Biochemist: A loop tryptophan sits at the heart of this site on a bacterial Rieske 2Fe-2S domain-containing protein, and our binder is a nanobody.

The target sequence is: MSSKRRVRLAAVGDVAEGEGRVIETQGKELALFNVDGTYYVIDNMCAHRGGPLGEGELDGRIVSCPWHDWRWDVTTGANANNPAVKMACFPVTVEQGAIFVDLL

The starting nanobody is: EVQLVESGGGLVQPGRSLTLSCAASGFTDSSISAGWYRQAPGKQRELVAAINSRRTDLIDSVRGRFTISRDNAKNSIYLQMNSLRPEDTALYYCARFGRGGGSGLNPKYWGQGTQVTVSS

Computed backbone of the complex, before any changes:
Amino acid sequence: MSSKRRVRLAAVGDVAEGEGRVIETQGKELALFNVDGTYYVIDNMCAHRGGPLGEGELDGRIVSCPWHDWRWDVTTGANANNPAVKMACFPVTVEQGAIFVDLL
Amino acid sequence: EVQLVESGGGLVQPGRSLTLSCAASGFTDSSISAGWYRQAPGKQRELVAAINSRRTDLIDSVRGRFTISRDNAKNSIYLQMNSLRPEDTALYYCARFGRGGGSGLNPKYWGQGTQVTVSS
């Protein structure tokens, strides 16, 4: 049984509203997004062919993968064209001006 | 202003190699994906290879023959094309993906293209 591990990703303000960032931590690649001041974290490696979702164009809560334009809802991890396909999402907390994620 | 300039295309015989280069200027982001696309006559433009700071991707038809690489100090990306085939004949474009923002789609930035022709 694995325990969750809480990891600091960034400071509040490091990622502007409407932007994403690729964060590499502990051997994982994560994509951190700011949607209307709320932060979301999903797996950075697009399920299609590994495109870096944190570098993608964010329109509202939908990110387009920069390599092959697969579109994902960053708040749920769901593919916009086929909601049965999902990227992993990770719980986010904000404390004392820092953004944290819970990893497995 | 972002500008992308491709070079290295030409006419070569099947089985030979070419190296394409793409010099970029005017961008401020160090981790943005870049890539090579190609467009053969009468066909849609297709992604051939993509690269970012961690990994690359190549379409199946060029895997094992082409290699994409990047030199951040020179703001350049390269496409090494080995074992060229007639079906690789196309206009090759360098592309860099723009930063997101605002209420609309951010544009991709494109070069003018460099012609690669593979024939006997």
């Amino acid at each position: 049984m694995s325990s969750k591990r809480r990891v600091r990703l960034a400071a509040v303000g490091d990622v502007a509203e409407g932007e994403g960032r690729v964060i590499e931590t502990q051997g994982k690649e994560l994509a951190l997004f700011n949607v209307d001041g709320t932060y979301y974290v999903i797996d950075n490696m697009c399920a299609h062919r590994g495109g870096p979702l944190g570098e993608g164009e964010l329109d509202g809560r939908i990110v387009s993968c920069p390599w092959h334009d697969w579109r994902w809802d960053v708040t749920t991890g769901a593919n916009a064209n086929n909601p049965a396909v999902k990227m992993a999402c990770f719980p986010v907390t904000v404390e004392q001006g820092a953004i944290f994620v819970d990893l497995l | 202003e972002v500008q992308l300039v491709e070079s290295g295309g030409g006419l070569v015989q099947p089985g030979r190699s070419l190296t394409l280069s793409c010099a970029a200027s005017g961008f401020t982001d160090s981790s943005i994906s870049a890539g090579w696309y190609r467009q053969a006559p009468g066909k849609q433009r297709e992604l051939v290879a993509a690269i970012n700071s961690r990994r690359t991707d190549l379409i199946d038809s060029v895997r094992g023959r082409f290699t994409i690489s990047r030199d951040n100090a020179k703001n350049s990306i390269y496409l090494q094309m080995n074992s060229l085939r007639p079906e690789d004949t196309a206009l090759y474009y360098c592309a860099r993906f723009g930063r997101g923002g605002g209420s609309g789609l951010n544009p991709k930035y494109w070069g003018q293209g460099t012609q690669v022709t593979v024939s006997s």

Structural biologist: That tryptophan is Trp67, numbering sequentially along each chain rather than by an antibody scheme. All structures and binding effects here are computed, not measured. Each variant is built on, and compared with, the incumbent, the best design so far.

Biochemist: What happens with Ser33→Ala and Arg55→Gly?

Structural biologist: Ser33 in CDR1 hydrogen-bonds to target Glu55 and Trp67. Arg55 in CDR2 forms a salt bridge with target Glu29, lies against Met45 and Trp67, and bonds to the Gly50 backbone. The pair is predicted to impair binding severely, and no reliable pose emerges. Both changes remove polar groups, so either could be responsible.

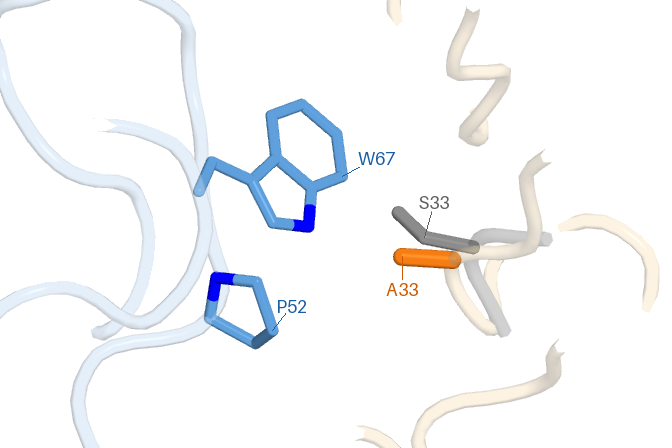
Ser33→Ala beside target Pro52 and Trp67, with the old binder laid onto the new pose, the old side chain gray, the new orange and target residues blue. Dashes in these pictures mark polar contacts in a single prediction; the text follows the consensus of the predictions, so the two can differ.

Biochemist: And Arg55→Lys with Leu105→Thr?

Structural biologist: Arg55 has those same partners, while Leu105 in CDR3 rests on target Glu57. Predicted affinity is lower, and the pose is uncertain. Lysine keeps the charge but may not reproduce arginine's hydrogen bonds, though threonine could also contribute.

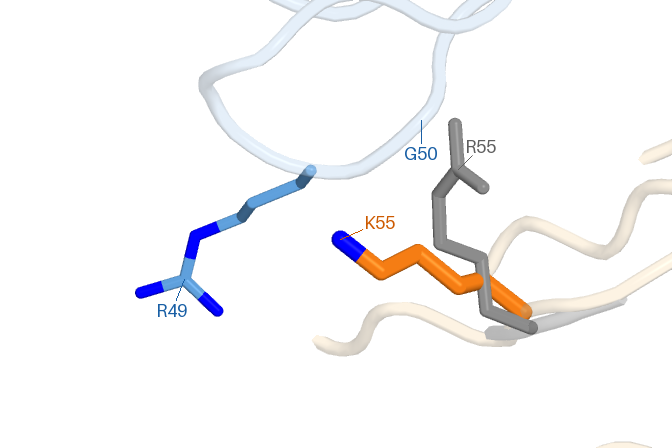
Arg55→Lys near target Arg49 and Gly50, with the old binder overlaid on the new pose.

Biochemist: What about Ser31→Gly and Ser33→Lys?

Structural biologist: Ser31 only grazes target Glu55, whereas Ser33 bonds to it and to Trp67. This variant is predicted to bind far worse. Its placement is unresolved, but lysine may be too long for the serine's space.

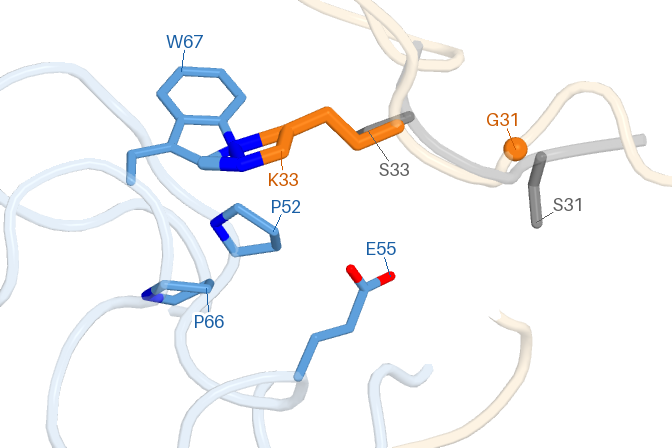
Ser33→Lys and Ser31→Gly, binders superimposed, near target Pro52, Glu55, Pro66 and Trp67.

Biochemist: Suppose Ser33→Ala comes with Gly101→Ala?

Structural biologist: Ser33 has its hydrogen bonds, and Gly101 in CDR3 just brushes target Gly18. Predicted affinity is much lower, again without a dependable pose. I suspect the missing serine hydroxyl, although neither change is isolated.

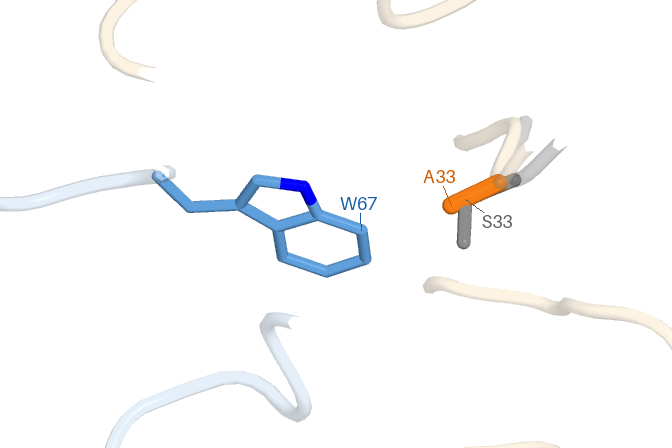
Ser33→Ala, binders superimposed, beside target Trp67.

Biochemist: How do Asp57→Tyr and Gly101→Asn fare?

Structural biologist: Asp57 in CDR2 pairs with target Arg49 and touches Trp67, while Gly101 is peripheral. Together the changes are predicted to diminish binding sharply. No new contacts can be trusted, but tyrosine lacks the negative charge that complements the arginine, a plausible cost.

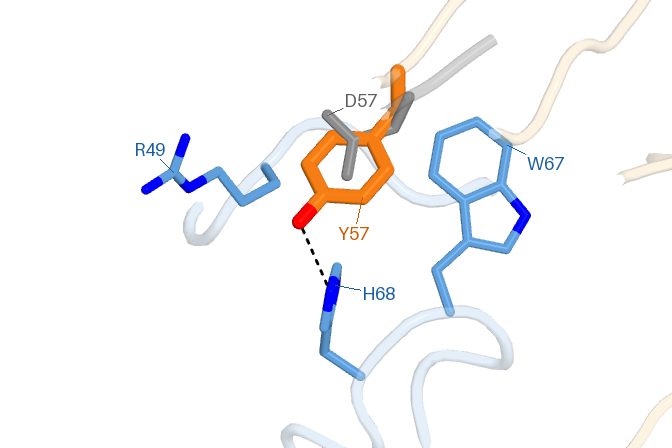
Asp57→Tyr with target Arg49, Trp67 and His68.

Biochemist: What does Arg54→Trp do?

Structural biologist: Arg54 in CDR2 makes salt bridges with target Glu24 and Glu29. The change is predicted to improve binding greatly, and this variant becomes the incumbent. Trp54 lies against target Val22 and Glu29 and hydrogen-bonds to Glu24. The pose shifts, bringing binder Arg99 into a backbone hydrogen bond with target Glu55, while binder Leu47 leaves Trp67. An indole offers both a broad nonpolar face and a hydrogen-bond donor, which may suit these strands better than charge does.

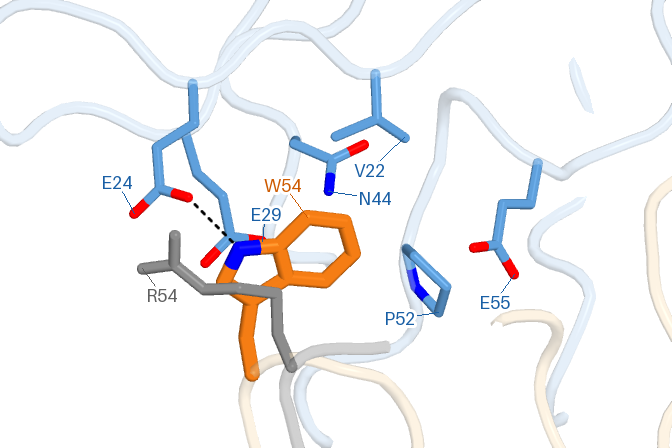
Arg54→Trp among target Val22, Glu24, Glu29, Asn44, Pro52 and Glu55.

Biochemist: And Ile32→Gly with Pro107→Arg?

Structural biologist: Ile32 in CDR1 scarcely reaches target Glu55, and Pro107 in CDR3 has no consistent partner. Predicted affinity is higher, so both changes carry forward. Gly32 stays marginal, but Arg107 forms a salt bridge with target Glu57. In the nanobody framework, Tyr37 bonds to the target's Pro66 backbone and Leu47 regains Trp67, although the hydrogen bonds from binder Trp54 and Arg99 go. The new charge pair may explain the gain, but so might glycine's flexibility.

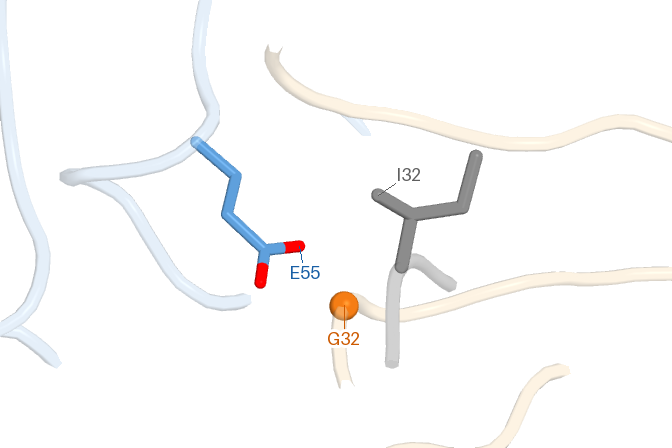
Ile32→Gly beside target Glu55.

Biochemist: What comes of Asn52→Asp and Asp57→Ser?

Structural biologist: Both CDR2 residues touch target Trp67, and Asp57 also pairs with Arg49. The variant is predicted to bind much worse and has no convincing pose. Like tyrosine, serine cannot supply that salt bridge, and a new charge beside the target's indole may add a penalty.

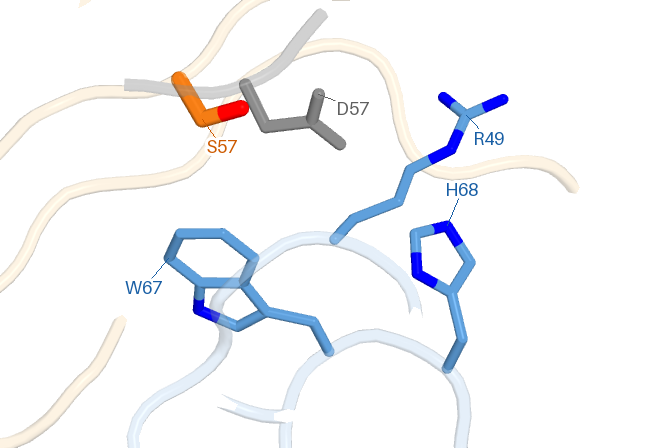
Asp57→Ser with target Arg49, Trp67 and His68.

Biochemist: What about Arg55→Lys alone?

Structural biologist: In this incumbent, Arg55 pairs with target Glu29, contacts Met45 and Gly50, and bonds to the Gly50 backbone. Lysine is predicted to impair binding. It gives up those contacts for a hydrogen bond to the backbone of target Arg49. Positive charge alone seems insufficient, and arginine's reach and flat guanidinium group probably matter.

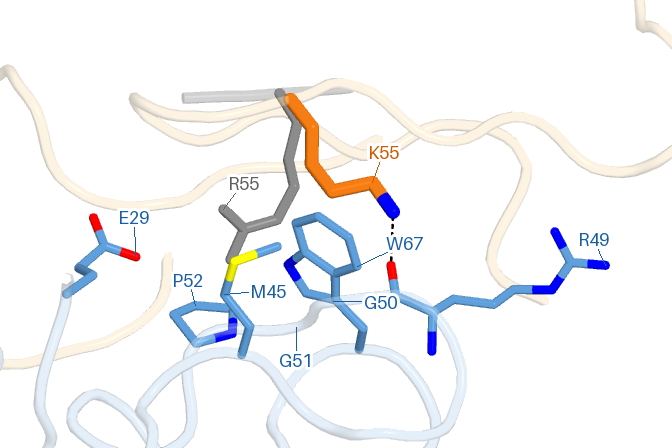
Arg55→Lys among target Glu29, Met45, Arg49, Gly50 and Trp67.

Biochemist: How about Asn52→Ser with Arg99→Trp?

Structural biologist: Asn52 leans on target Trp67, while Arg99 in CDR3 sits against target Arg21, positive beside positive. The pair is predicted to boost binding and joins the incumbent. Ser52 and Trp99 keep those respective partners, and binder Trp54 recovers its hydrogen bond to target Glu24. Relief of charge repulsion is a likely contributor, though the serine's share cannot be separated.

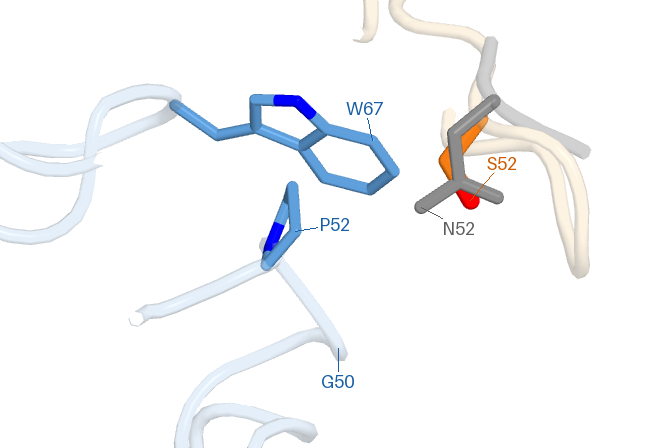
Asn52→Ser near target Gly50, Pro52 and Trp67.

Biochemist: And Phe97→Pro?

Structural biologist: Phe97 in CDR3 covers target Pro66 and Trp67. With proline, predicted affinity is lower. Pro97 touches target Glu55 and Pro66 but misses Trp67, which also loses contact with binder Ser33 and Ser52. The phenyl ring may help seat that tryptophan against its other partners.

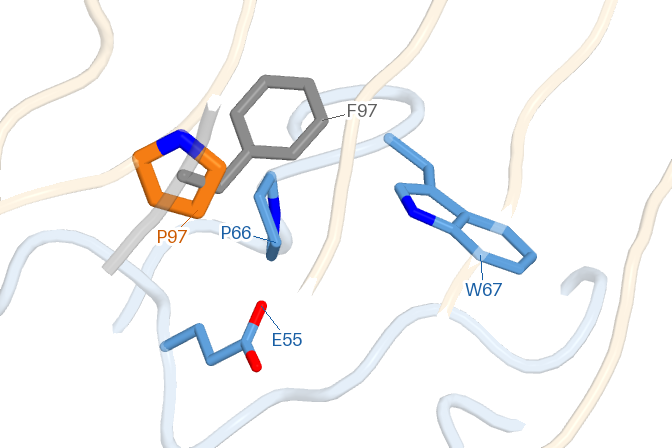
Phe97→Pro with target Glu55, Pro66 and Trp67.

Biochemist: What follows from Ala50→Val and Lys108→Leu?

Structural biologist: Ala50 in CDR2 meets target Trp67, and Lys108 in CDR3 runs along target Pro66 and forms a salt bridge with Asp69. These changes are predicted to diminish binding greatly. Val50 still touches Trp67, but binder Ser33 and Leu47 no longer nestle against it, and Leu108 has no lasting contact. The lost charge pair, crowding by valine, or both could explain it.

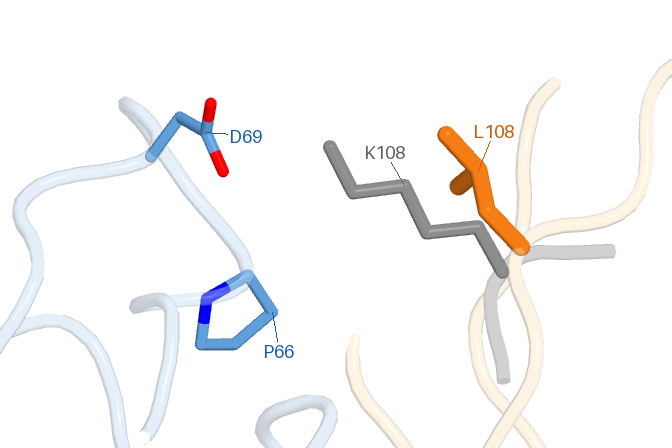
Lys108→Leu near target Pro66 and Asp69.

Biochemist: And Arg55→Ile together with Phe97→Arg?

Structural biologist: Arg55 engages target Glu29, Met45, Gly50 and Trp67, while Phe97 lies over Pro66 and Trp67. Predicted affinity is far lower, with no trustworthy pose. Removing a salt bridge while putting charge on a nonpolar patch could hurt at both positions.

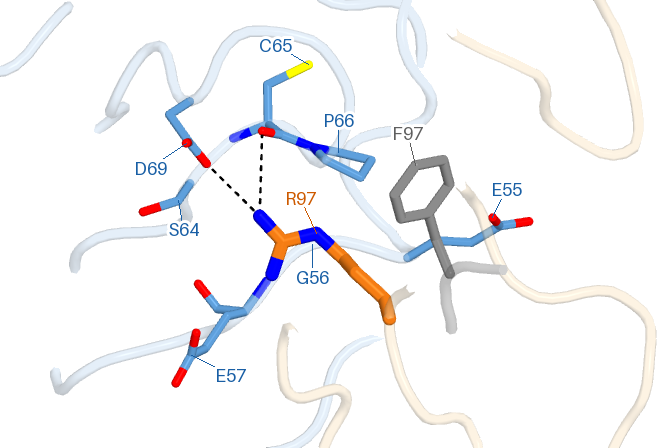
Phe97→Arg among target Glu55, Glu57, Pro66 and Asp69.

Biochemist: What does Trp99→Tyr do?

Structural biologist: Trp99 rests against target Arg21. Predicted affinity is essentially unchanged, so the incumbent keeps tryptophan. Tyr99 makes the same contact, suggesting that either aromatic ring can accommodate the arginine.

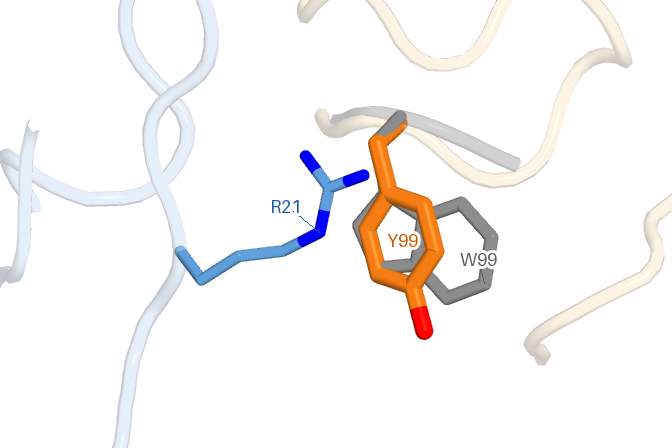
Trp99→Tyr beside target Arg21.

Biochemist: How do Ser33→Arg and Phe97→Leu fare?

Structural biologist: Ser33 is tucked against target Pro52 and Trp67, bonding to Glu55 and Trp67, and Phe97 contacts target Pro66 and Trp67. The variant is predicted to bind far worse, and its pose is unclear. Arginine may overfill the serine's space, though losing the phenyl ring could matter too.

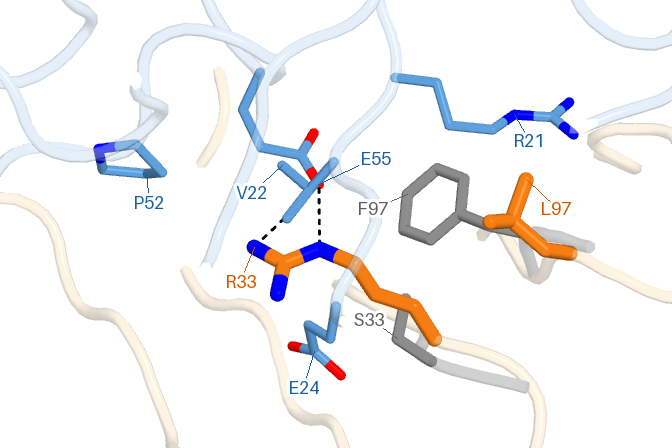
Ser33→Arg and Phe97→Leu, binders superimposed, with target Arg21, Val22, Glu24, Pro52 and Glu55.

Biochemist: And Ser33→Arg by itself?

Structural biologist: Ser33 starts with those same contacts. This single change is predicted to impair binding severely, again leaving no reliable pose, so arginine is enough without the leucine. Alongside the alanine and lysine variants, that suggests a need for both small size and a hydroxyl.

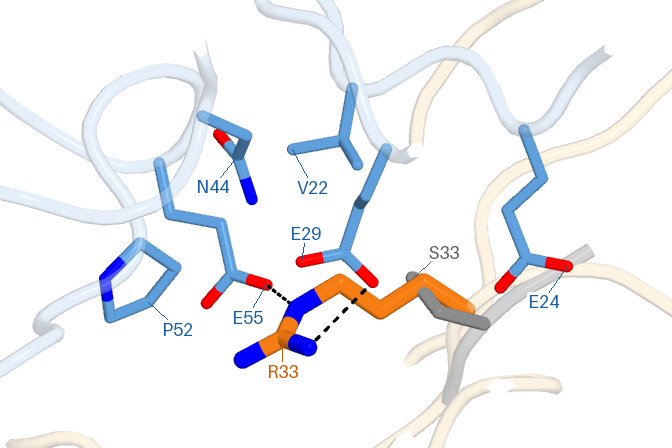
Ser33→Arg, binders superimposed, with target Val22, Glu24, Glu29, Asn44, Pro52 and Glu55.

Biochemist: What about Lys108→Met?

Structural biologist: Lys108 touches target Pro66 and pairs with Asp69. Predicted affinity is much lower. Met108 only skims Pro66, binder Phe97 loses that proline, and binder Ser33 loses Trp67. Methionine is similarly long but neutral, so the charge probably anchors this edge, which also fits the leucine variant.

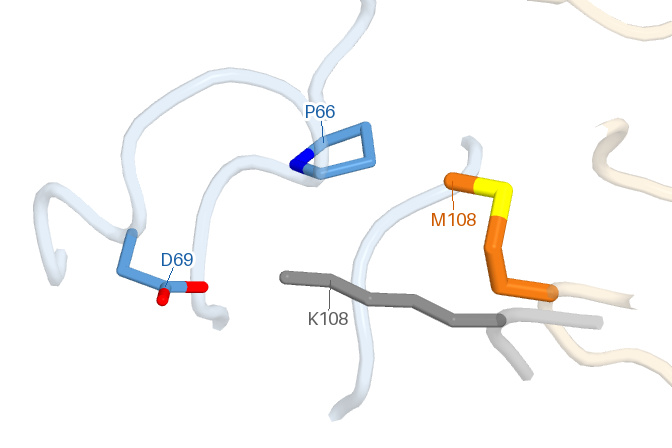
Lys108→Met near target Pro66 and Asp69.

Biochemist: And Gly98→Tyr with Leu105→Tyr?

Structural biologist: Both CDR3 residues make only glancing contact, Gly98 with target Glu55 and Leu105 with target Gly18 and Glu19. The pair is predicted to diminish binding sharply. Tyr105 settles against Glu19, but Tyr98 finds no stable partner. Meanwhile binder Phe97, Gly104 and Lys108 lose their respective links to target Trp67, Arg21 and Asp69. Added bulk may distort the loop, though either tyrosine could be the cause.

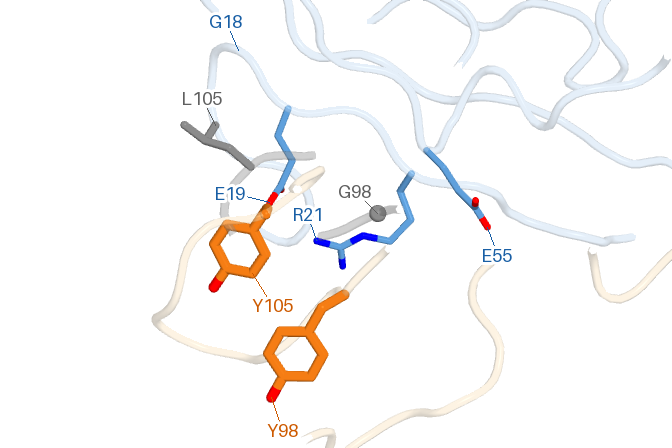
Leu105→Tyr and Gly98→Tyr with target Gly18, Glu19, Arg21 and Glu55.

Biochemist: Which design stands best overall?

Structural biologist: The incumbent carrying Ile32→Gly, Asn52→Ser, Arg54→Trp, Arg99→Trp and Pro107→Arg. It is predicted to bind far better than the start, with a confidently modelled interface.

Its sequence is: EVQLVESGGGLVQPGRSLTLSCAASGFTDSSGSAGWYRQAPGKQRELVAAISSWRTDLIDSVRGRFTISRDNAKNSIYLQMNSLRPEDTALYYCARFGWGGGSGLNRKYWGQGTQVTVSS

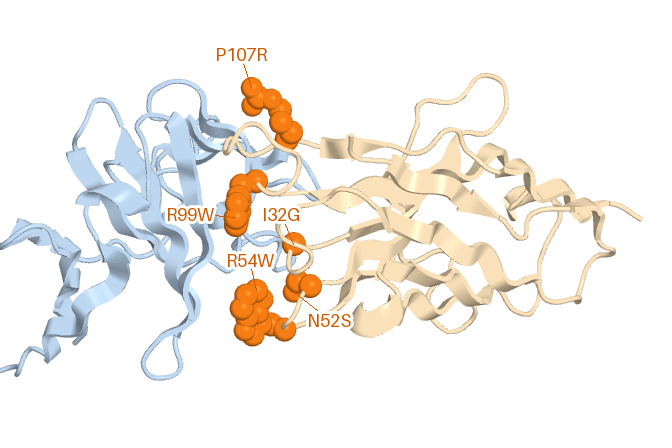
The whole final complex, with the target pale blue, the binder pale orange and side chains that differ from the start as orange spheres.

Biochemist: So what does this target want from a binder?

Structural biologist: The predictions favor a close fit around target Trp67, supplied by small residues at binder positions 33, 50 and 52 and by nonpolar Leu47 and Phe97. Ser33 adds a hydrogen-bonding hydroxyl. Around that center they favor matched charges: binder Arg55 with target Glu29, binder Asp57 with target Arg49, and binder Lys108 with target Asp69. The salt bridge from binder Arg107 is not a steady feature of the final model, so its role is less certain.

They also favor tryptophan at binder position 54, across target Val22, Glu24 and Glu29, and accept tryptophan or tyrosine at 99 against target Arg21. They argue against long, charged side chains at binder position 33, lysine for arginine at 55, neutral residues at 108 and proline at 97. Less certainly, since the changes come in pairs, they discourage removing the hydroxyl at 33, losing the acid at 57 or crowding CDR3 at 98 and 105.